An aspartate caps a run of hydrophobic residues on one strand of our target, a bacterial ABC transport system ATP-binding protein. Every structure and binding effect here is predicted by computation, not measured.

Target sequence: MARALVKAPQIILADEPTAALDHNTSIEVLRVIEKIVKKGATMIMVTHNEEIARMADRIVRIKDGVVFSIKENEHPSLADELEW

Starting antibody Fv: VH: QVQLPESGPRLVKPSETLSLTCSVSGESITNRYYAWTWIRQHPGKGLEWIGNIFSIGFTVYSPSLKTRLTISIDTSKNQFYLRLNSATAADTAVYYCARMPFVRSGVLGILTAMDVWGQGTTVTVSS VL: DIVMTQSPLSLPVTPGEPASISCRSSQSLVNFFDNNLLDWYLQKPGQSPQLLIYLASKRASGVPDRFSGSGSGTYFTLKISRVEAEDVGVYYCMQSLEMPPTFGQGTKVEIK

The predicted pose of the binder on its target:
Amino acid sequence: MARALVKAPQIILADEPTAALDHNTSIEVLRVIEKIVKKGATMIMVTHNEEIARMADRIVRIKDGVVFSIKENEHPSLADELEW
Amino acid sequence: QVQLPESGPRLVKPSETLSLTCSVSGESITNRYYAWTWIRQHPGKGLEWIGNIFSIGFTVYSPSLKTRLTISIDTSKNQFYLRLNSATAADTAVYYCARMPFVRSGVLGILTAMDVWGQGTTVTVSS
Amino acid sequence: DIVMTQSPLSLPVTPGEPASISCRSSQSLVNFFDNNLLDWYLQKPGQSPQLLIYLASKRASGVPDRFSGSGSGTYFTLKISRVEAEDVGVYYCMQSLEMPPTFGQGTKVEIK
């Protein structure tokens, strides 16, 4: 257990991953992202969709190029729990 | 053309803080497709990764240095910084800053490679 | 940490001849997308390192096609089809699958 805590997982970027997709396709993409994170990757996601942001462990809001707020999310939503 | 010159004192006394600056030119440090990296090279030896900082301010540190290490970013100056507290002779090295891209694989980017490096700055820790 | 082991550590070459360097990792470098997260760098004398190969086999911009990378899993090879005088320096492999990224010991290539 302790050995795993010192390792940082692979870091992956998802930049507006659902921006040009219909709802059903968007859910499939979010499920893939969810699976990747569950296998140990660190995911950095950029999105304008506040509902998708509910999936994140940590939400960083940026205004005019500057970090405006940071919120830890203790209960991240699953892809299938989103209302959009 | 992107350049990453390192700067800071060349001589640091034991127990003091090693502080370096990487000045980024030719590109905005806020570009979300890159991470900004510190690496060092000990005399006559190989390379050691120190840590990354991302445009949103998150950091990832080498576990062996984590307790002494701070990497920070100043977007208004287009610079990022290395601070290593409680310096010892083992910290004597050439220090490099570098850029790591997210390499695209479909809708996702994979952080890999150091595609641009600074020229390096030698820091000696000695009394 | 993933240990990277290079062979040979010293490689004298004659210009015009091929050269080959191997890199072995203590665990597989294959990620979720079946990419091998292995890079090759060259540090020419007096210079900072420069990227040659990323994702095991892709040449970085501006790198001559005499350089090629291959391999998968735990064993990787950098080949120079015909060594030129400008190719001297220390070659490093690096893994980026798992943080911290870790480098091999280096292979010094020099003209004999």

Numbering is sequential along each chain. Antibody residues are marked heavy or light, and all others belong to the target. At the start, heavy CDR-H3 lies along the strand from Ile11 to Leu13, CDR-H1 meets that aspartate, Asp15, and the light chain reaches Gln10 and helical Ile36. Each round mutates the parent sequence, the best design so far.

What happens with heavy F58Y in CDR-H2 and heavy G109K in CDR-H3? Result: predicted binding is essentially unchanged, so the parent stays. Heavy Tyr58 rests against Thr42, where phenylalanine only grazed Arg58. Heavy Lys109 keeps glycine's backbone hydrogen bond to Leu13 and adds side-chain contact there. Light Glu98 loses its salt bridge to Lys7, perhaps offsetting these gains.

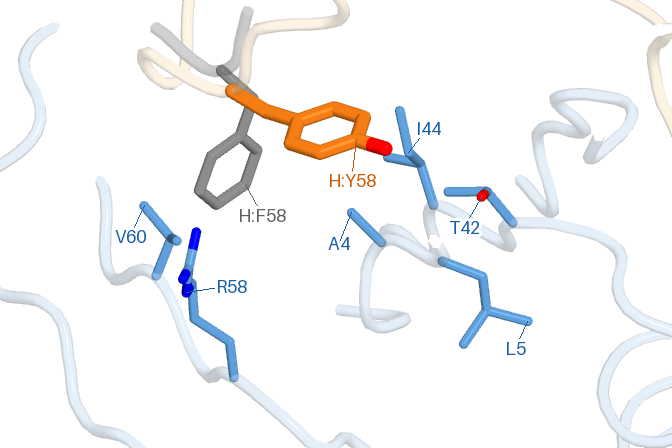
Heavy F58Y near target Thr42, Ile44 and Arg58, with the old side chain gray, the new one orange and target residues blue. Here and below, any dashes link polar atoms that lie close in one sampled model; the discussion ignores those that don't recur across predictions.

How do heavy F102E in CDR-H3 and light L97N in CDR-L3 fare? Result: the design ranks far lower and is dropped. Heavy Phe102 covered Ile11, Ile12 and Leu13, while light Leu97 merely brushed Gln10. The mutant cannot be placed reliably, so its contacts are unknown, but a charge plausibly suits that hydrophobic patch poorly.

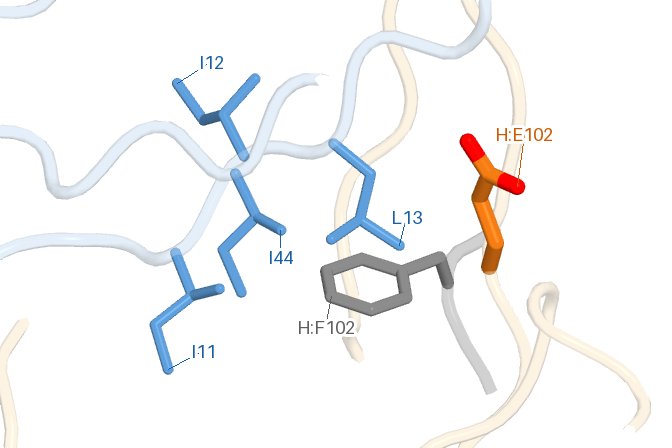
Heavy F102E with target Ile11, Ile12 and Leu13.

What about heavy V107A in CDR-H3 with light F33N in CDR-L1? Result: predicted affinity holds steady, and the parent remains. Heavy 107 gives up a faint touch on Leu13, and light 33 leaves Ile36. Light Phe32 trades Lys39 for Ile12, which may compensate.

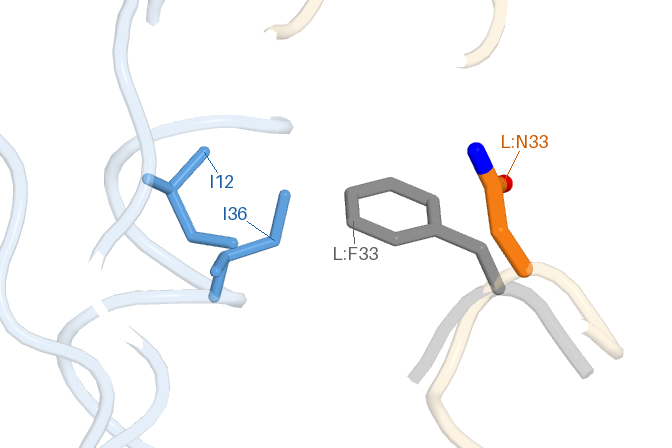
Light F33N with target Ile12 and Ile36.

Suppose CDR-L1 takes light N31D and F32I? Result: predicted binding is improved, and this becomes the parent sequence. Light Asp31 adds a hydrogen bond to asparagine's contact with Gln10, whose amide is a natural partner for a carboxylate. Light Ile32 keeps Ile36 but releases Lys39, and light Met99 loses its backbone bond to Ala8. The new bond may explain the gain, though neither mutation is tested alone.

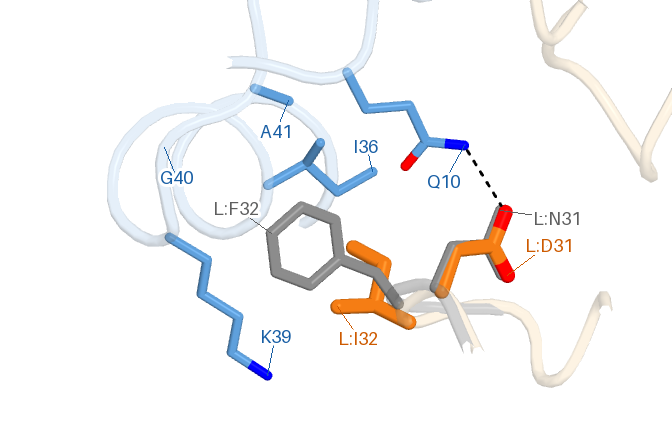
Light N31D and F32I with target Gln10, Ile36 and Lys39.

Where do heavy F54Y in CDR-H2, heavy L111F in CDR-H3 and light F33I lead? Result: predicted affinity falls sharply, and none is kept. Heavy 54 retains Ile11 but loses Ile44, and light 33 loosens from Ile12 and Ile36. Heavy 111 abandons its backbone bond to Ile11 for contact with Leu13, while heavy Phe102 slips off Ile11 and Ile12. A new salt bridge from heavy Arg104 to Asp15 apparently cannot repay the disturbed strand contacts.

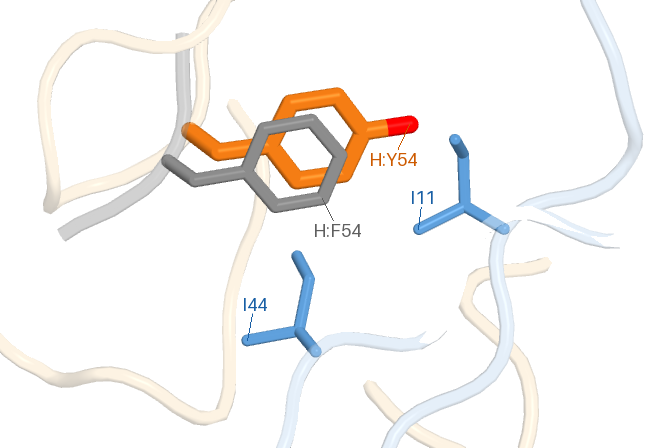
Heavy F54Y with target Ile11 and Ile44.

What follows from heavy R32H in CDR-H1, heavy F58E and light M99L in CDR-L3? Result: the set is expected to hurt and is discarded. Histidine contacts Leu13 and Val46 and hydrogen bonds to Asp15, but, being mostly neutral, lacks arginine's salt bridge. Heavy Glu58 leaves Thr42 to pair with Arg58, and light Leu99 only skims Ile11, which methionine contacted firmly. Either weakened contact could contribute.

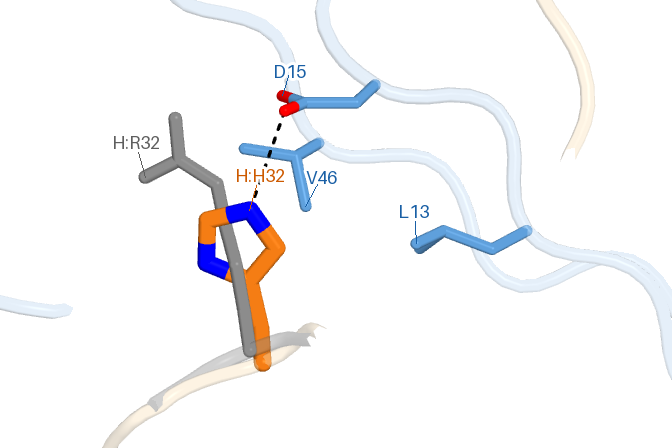
Heavy R32H with target Leu13, Asp15 and Val46.

What if heavy F102E comes with light F33M? Result: this pair ranks far below the parent, which stays. Glutamate reaches Leu13 but not Ile11 or Ile12, and heavy Leu111 loses its backbone bond. Light Met33 leaves Ile12 and Ile36. Since light 33 gave up its contact harmlessly before, suspicion falls on the glutamate.

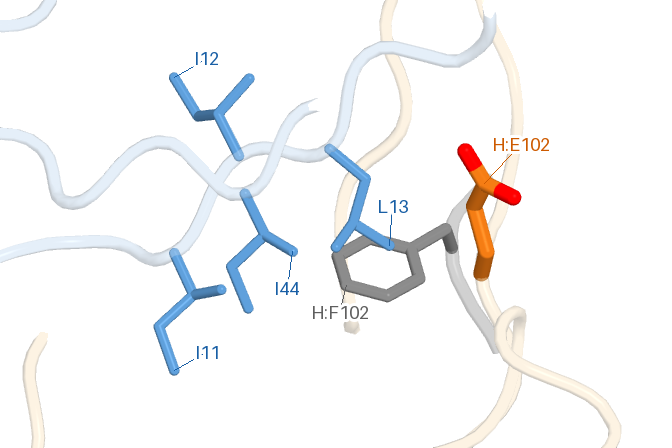
Heavy F102E with target Ile11, Leu13 and Ile44.

How does the target receive heavy Y33M in CDR-H1 and heavy L108V in CDR-H3? Result: predicted binding is reduced, so both are set aside. Methionine keeps Leu13 but has no hydroxyl to reproduce tyrosine's hydrogen bond to Asp15. The shorter valine keeps Ile12 but no longer reaches Ala14.

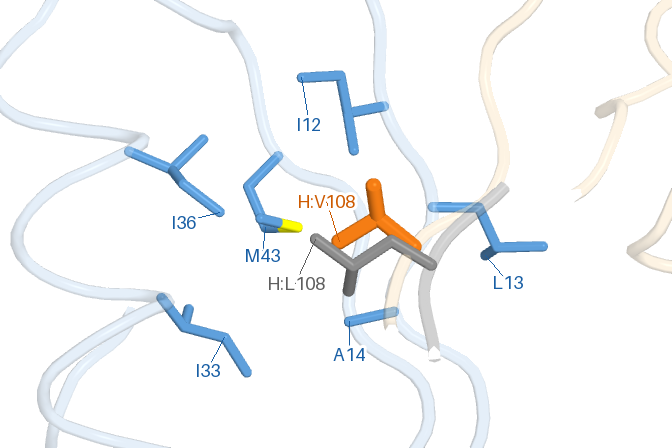
Heavy L108V with target Ile12, Ala14 and Ile33.

What do heavy F54L and light F33L do? Result: the ranking hardly moves, and the parent stands. Heavy Leu54 loses Ile11 and only grazes Ile44, while light Leu33 loses Ile12 and only grazes Ile36. Heavy Phe58 now meets Ile11 and light Ile32 meets Lys39, so neighbours may cover for the missing rings.

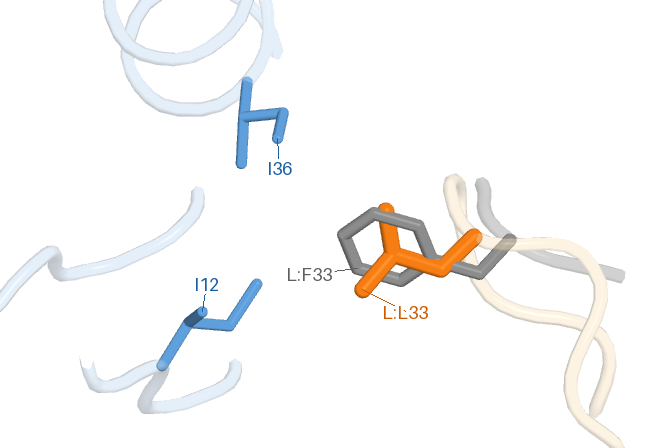
Light F33L with target Ile12 and Ile36.

And heavy I56M in CDR-H2 with light M99G? Result: predicted affinity stays level, so neither carries forward. Flexible heavy Met56 settles against Ile44 and Val60, which isoleucine only brushed. Light Gly99 loses contact with Ile11 but makes a backbone bond to Ala8. Gains and losses may cancel.

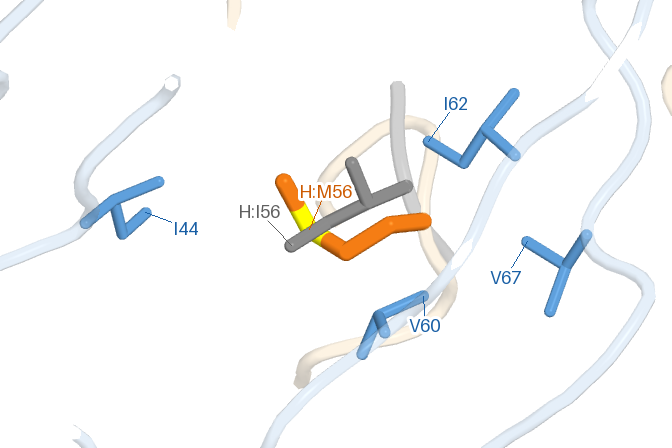
Heavy I56M with target Ile44, Val60, Ile62 and Val67.

What comes of heavy Y33V and heavy L111I? Result: the design ranks lower and is dropped. Valine, like methionine, keeps Leu13 but forfeits the bond to Asp15. Heavy Ile111, branched close to the main chain, loses leucine's backbone bond and close fit to Ile11. A new bond from heavy Thr75 to the Gly65 backbone seems insufficient compensation.

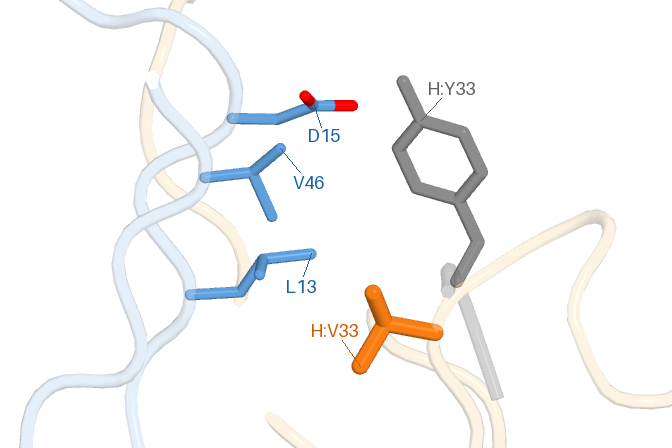
Heavy Y33V with target Leu13, Asp15 and Val46.

How about heavy F102I with light L97Y? Result: predicted affinity falls, leaving the parent in place. Heavy Ile102 holds Leu13 but loses Ile11 and Ile12, while light 97 stays marginal at Pro9 and Gln10. Hydrophobicity alone seems not to replace phenylalanine's broad, flat ring.

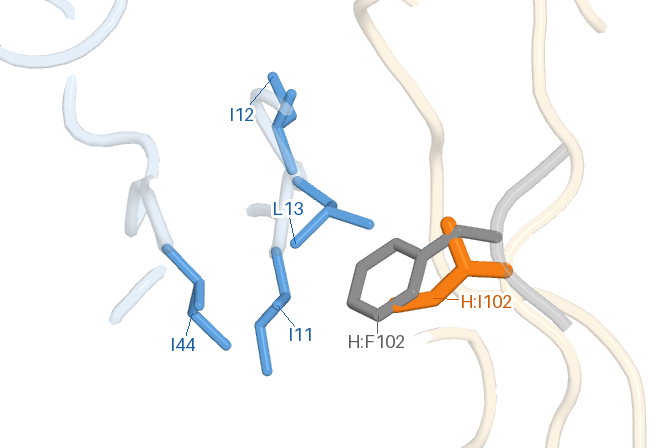
Heavy F102I with target Ile11, Ile12 and Leu13.

What is the effect of heavy R32G and heavy F102Y? Result: they are expected to hurt badly and are not kept. Glycine surrenders the Asp15 salt bridge and the Val46 contact. Tyrosine also retains only Leu13, perhaps because its hydroxyl fits poorly among nonpolar side chains. The two effects cannot be separated.

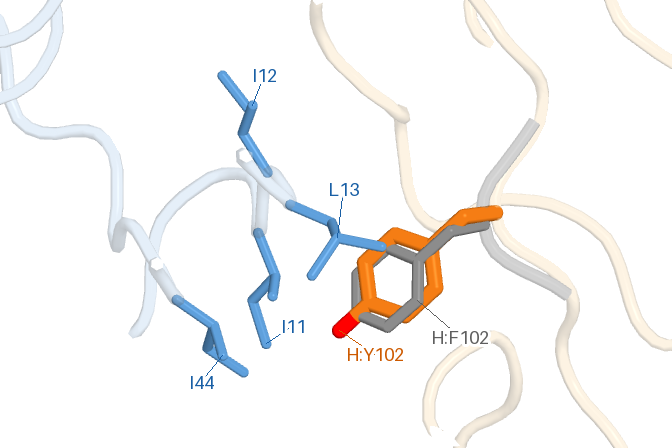
Heavy F102Y with target Ile11, Ile12 and Leu13.

Where does CDR-H3 stand with heavy L108I and L111W? Result: predicted binding is greatly reduced, and the parent remains. Heavy Ile108 keeps Ile12 but loses Ala14. Tryptophan spreads over Ile11, Leu13 and Ile44, yet the backbone bond disappears and heavy Phe102 leaves Ile11 and Ile12. The bulky ring probably crowds its neighbour.

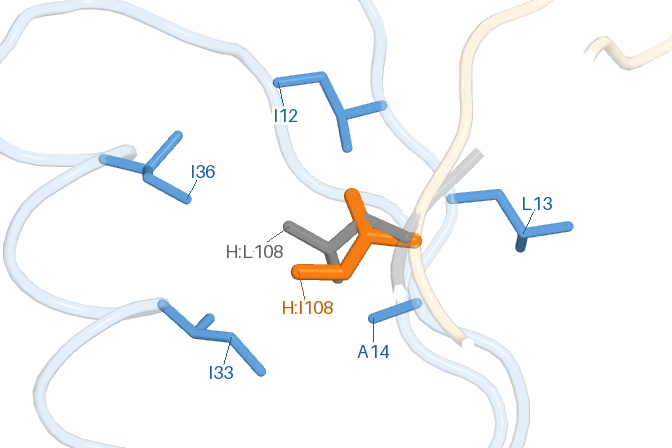
Heavy L108I with target Ile12, Ala14 and Ile33.

What do light L37M in CDR-L1 and light P100Y in CDR-L3 bring? Result: the design ranks higher and becomes the parent sequence. Light 37 still only brushes Gln10. Light Tyr100 rests on Ala8, where proline had no stable contact, and light Met99 gains contact and a backbone bond with Pro9. Removing proline's constraint may let CDR-L3 fit this target loop more closely.

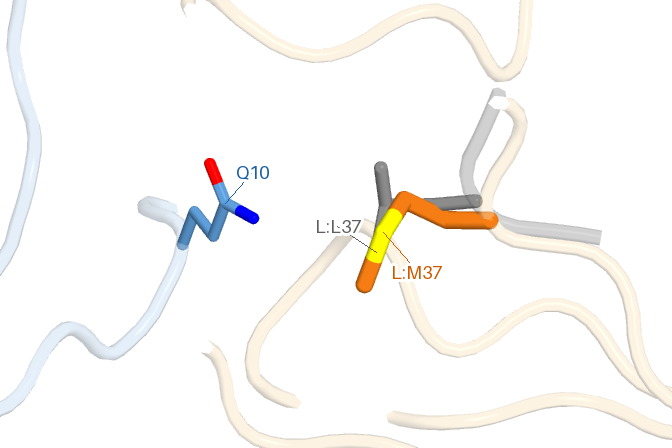
Light L37M with target Gln10.

What happens with heavy V107N and light D31S? Result: predicted affinity falls, so both are dropped. Heavy Asn107 keeps valine's Pro17 contact and backbone bond to Asp15, adding a bond to the Pro17 backbone. The shorter light Ser31, however, loses the Gln10 hydrogen bond, heavy Leu111 detaches from Ile11, and light Phe33 leaves Ile36. These losses probably dominate.

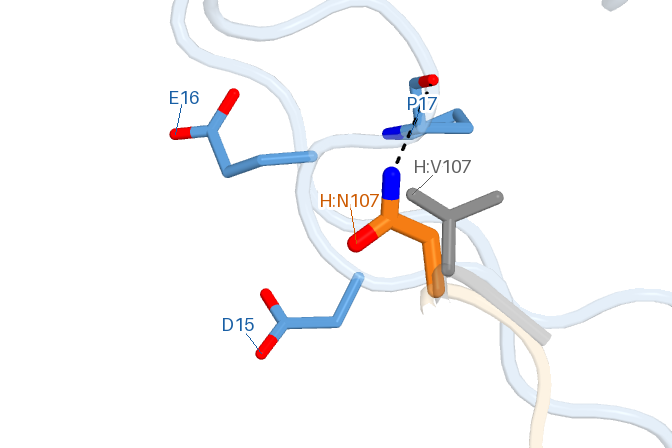
Heavy V107N with target Asp15, Glu16 and Pro17.

How do heavy P101V and G109F in CDR-H3 fare with light A60D in CDR-L2? Result: the set is expected to help and is carried forward. Heavy Phe109 preserves the backbone bond to Leu13 and lays its ring against Leu13 and Asp15. Heavy Leu108 gains Ile33 and heavy Thr30 gains Gly65, though heavy Val107 releases Asp15 and Pro17. Heavy 101 and light 60 make no stable target contact before or after, so the ring is the likeliest contributor, though indirect effects remain possible.

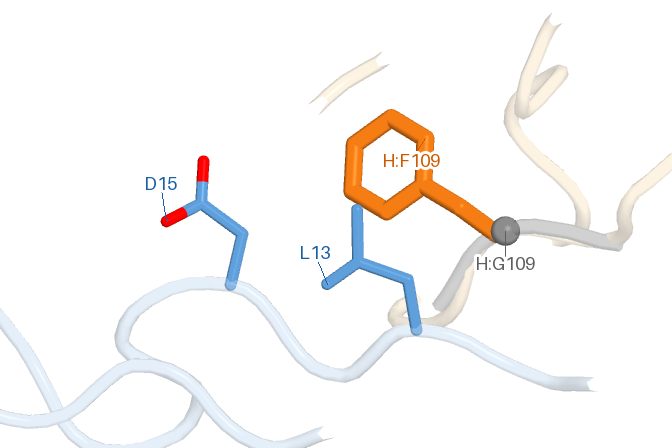
Heavy G109F with target Leu13 and Asp15.

The best design combines light N31D, F32I, L37M, A60D and P100Y with heavy P101V and G109F. It ranks far higher than the start, with a confidently predicted interface.

Final sequence: VH: QVQLPESGPRLVKPSETLSLTCSVSGESITNRYYAWTWIRQHPGKGLEWIGNIFSIGFTVYSPSLKTRLTISIDTSKNQFYLRLNSATAADTAVYYCARMVFVRSGVLFILTAMDVWGQGTTVTVSS VL: DIVMTQSPLSLPVTPGEPASISCRSSQSLVDIFDNNMLDWYLQKPGQSPQLLIYLASKRDSGVPDRFSGSGSGTYFTLKISRVEAEDVGVYYCMQSLEMYPTFGQGTKVEIK

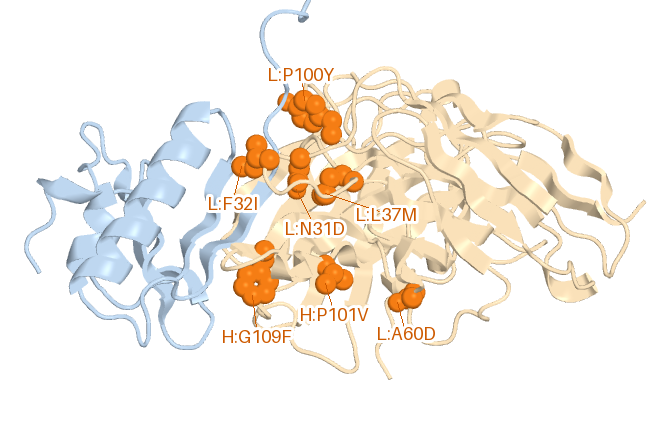
The final complex, with the target pale blue, the binder pale orange and side chains that differ from the start as orange spheres.

What, then, does this target want? The predictions favor a CDR-H3 that hydrogen bonds to the strand backbone through heavy 109 and 111. They favor phenylalanine at heavy 102 across Ile11 to Leu13, leucines at heavy 108 and 111, and probably a ring at heavy 109. Asp15 appears best served by arginine at heavy 32 and tyrosine at heavy 33, Gln10 by aspartate at light 31, and Ala8 by tyrosine at light 100. Light 33 and heavy 54 and 58 seem more forgiving.

The predictions argue against charge or reshaping at heavy 102, extra bulk or branching near the backbone at heavy 111, and giving up the bonds to Asp15 or Gln10. Because the mutations come in groups, each of these preferences remains an inference.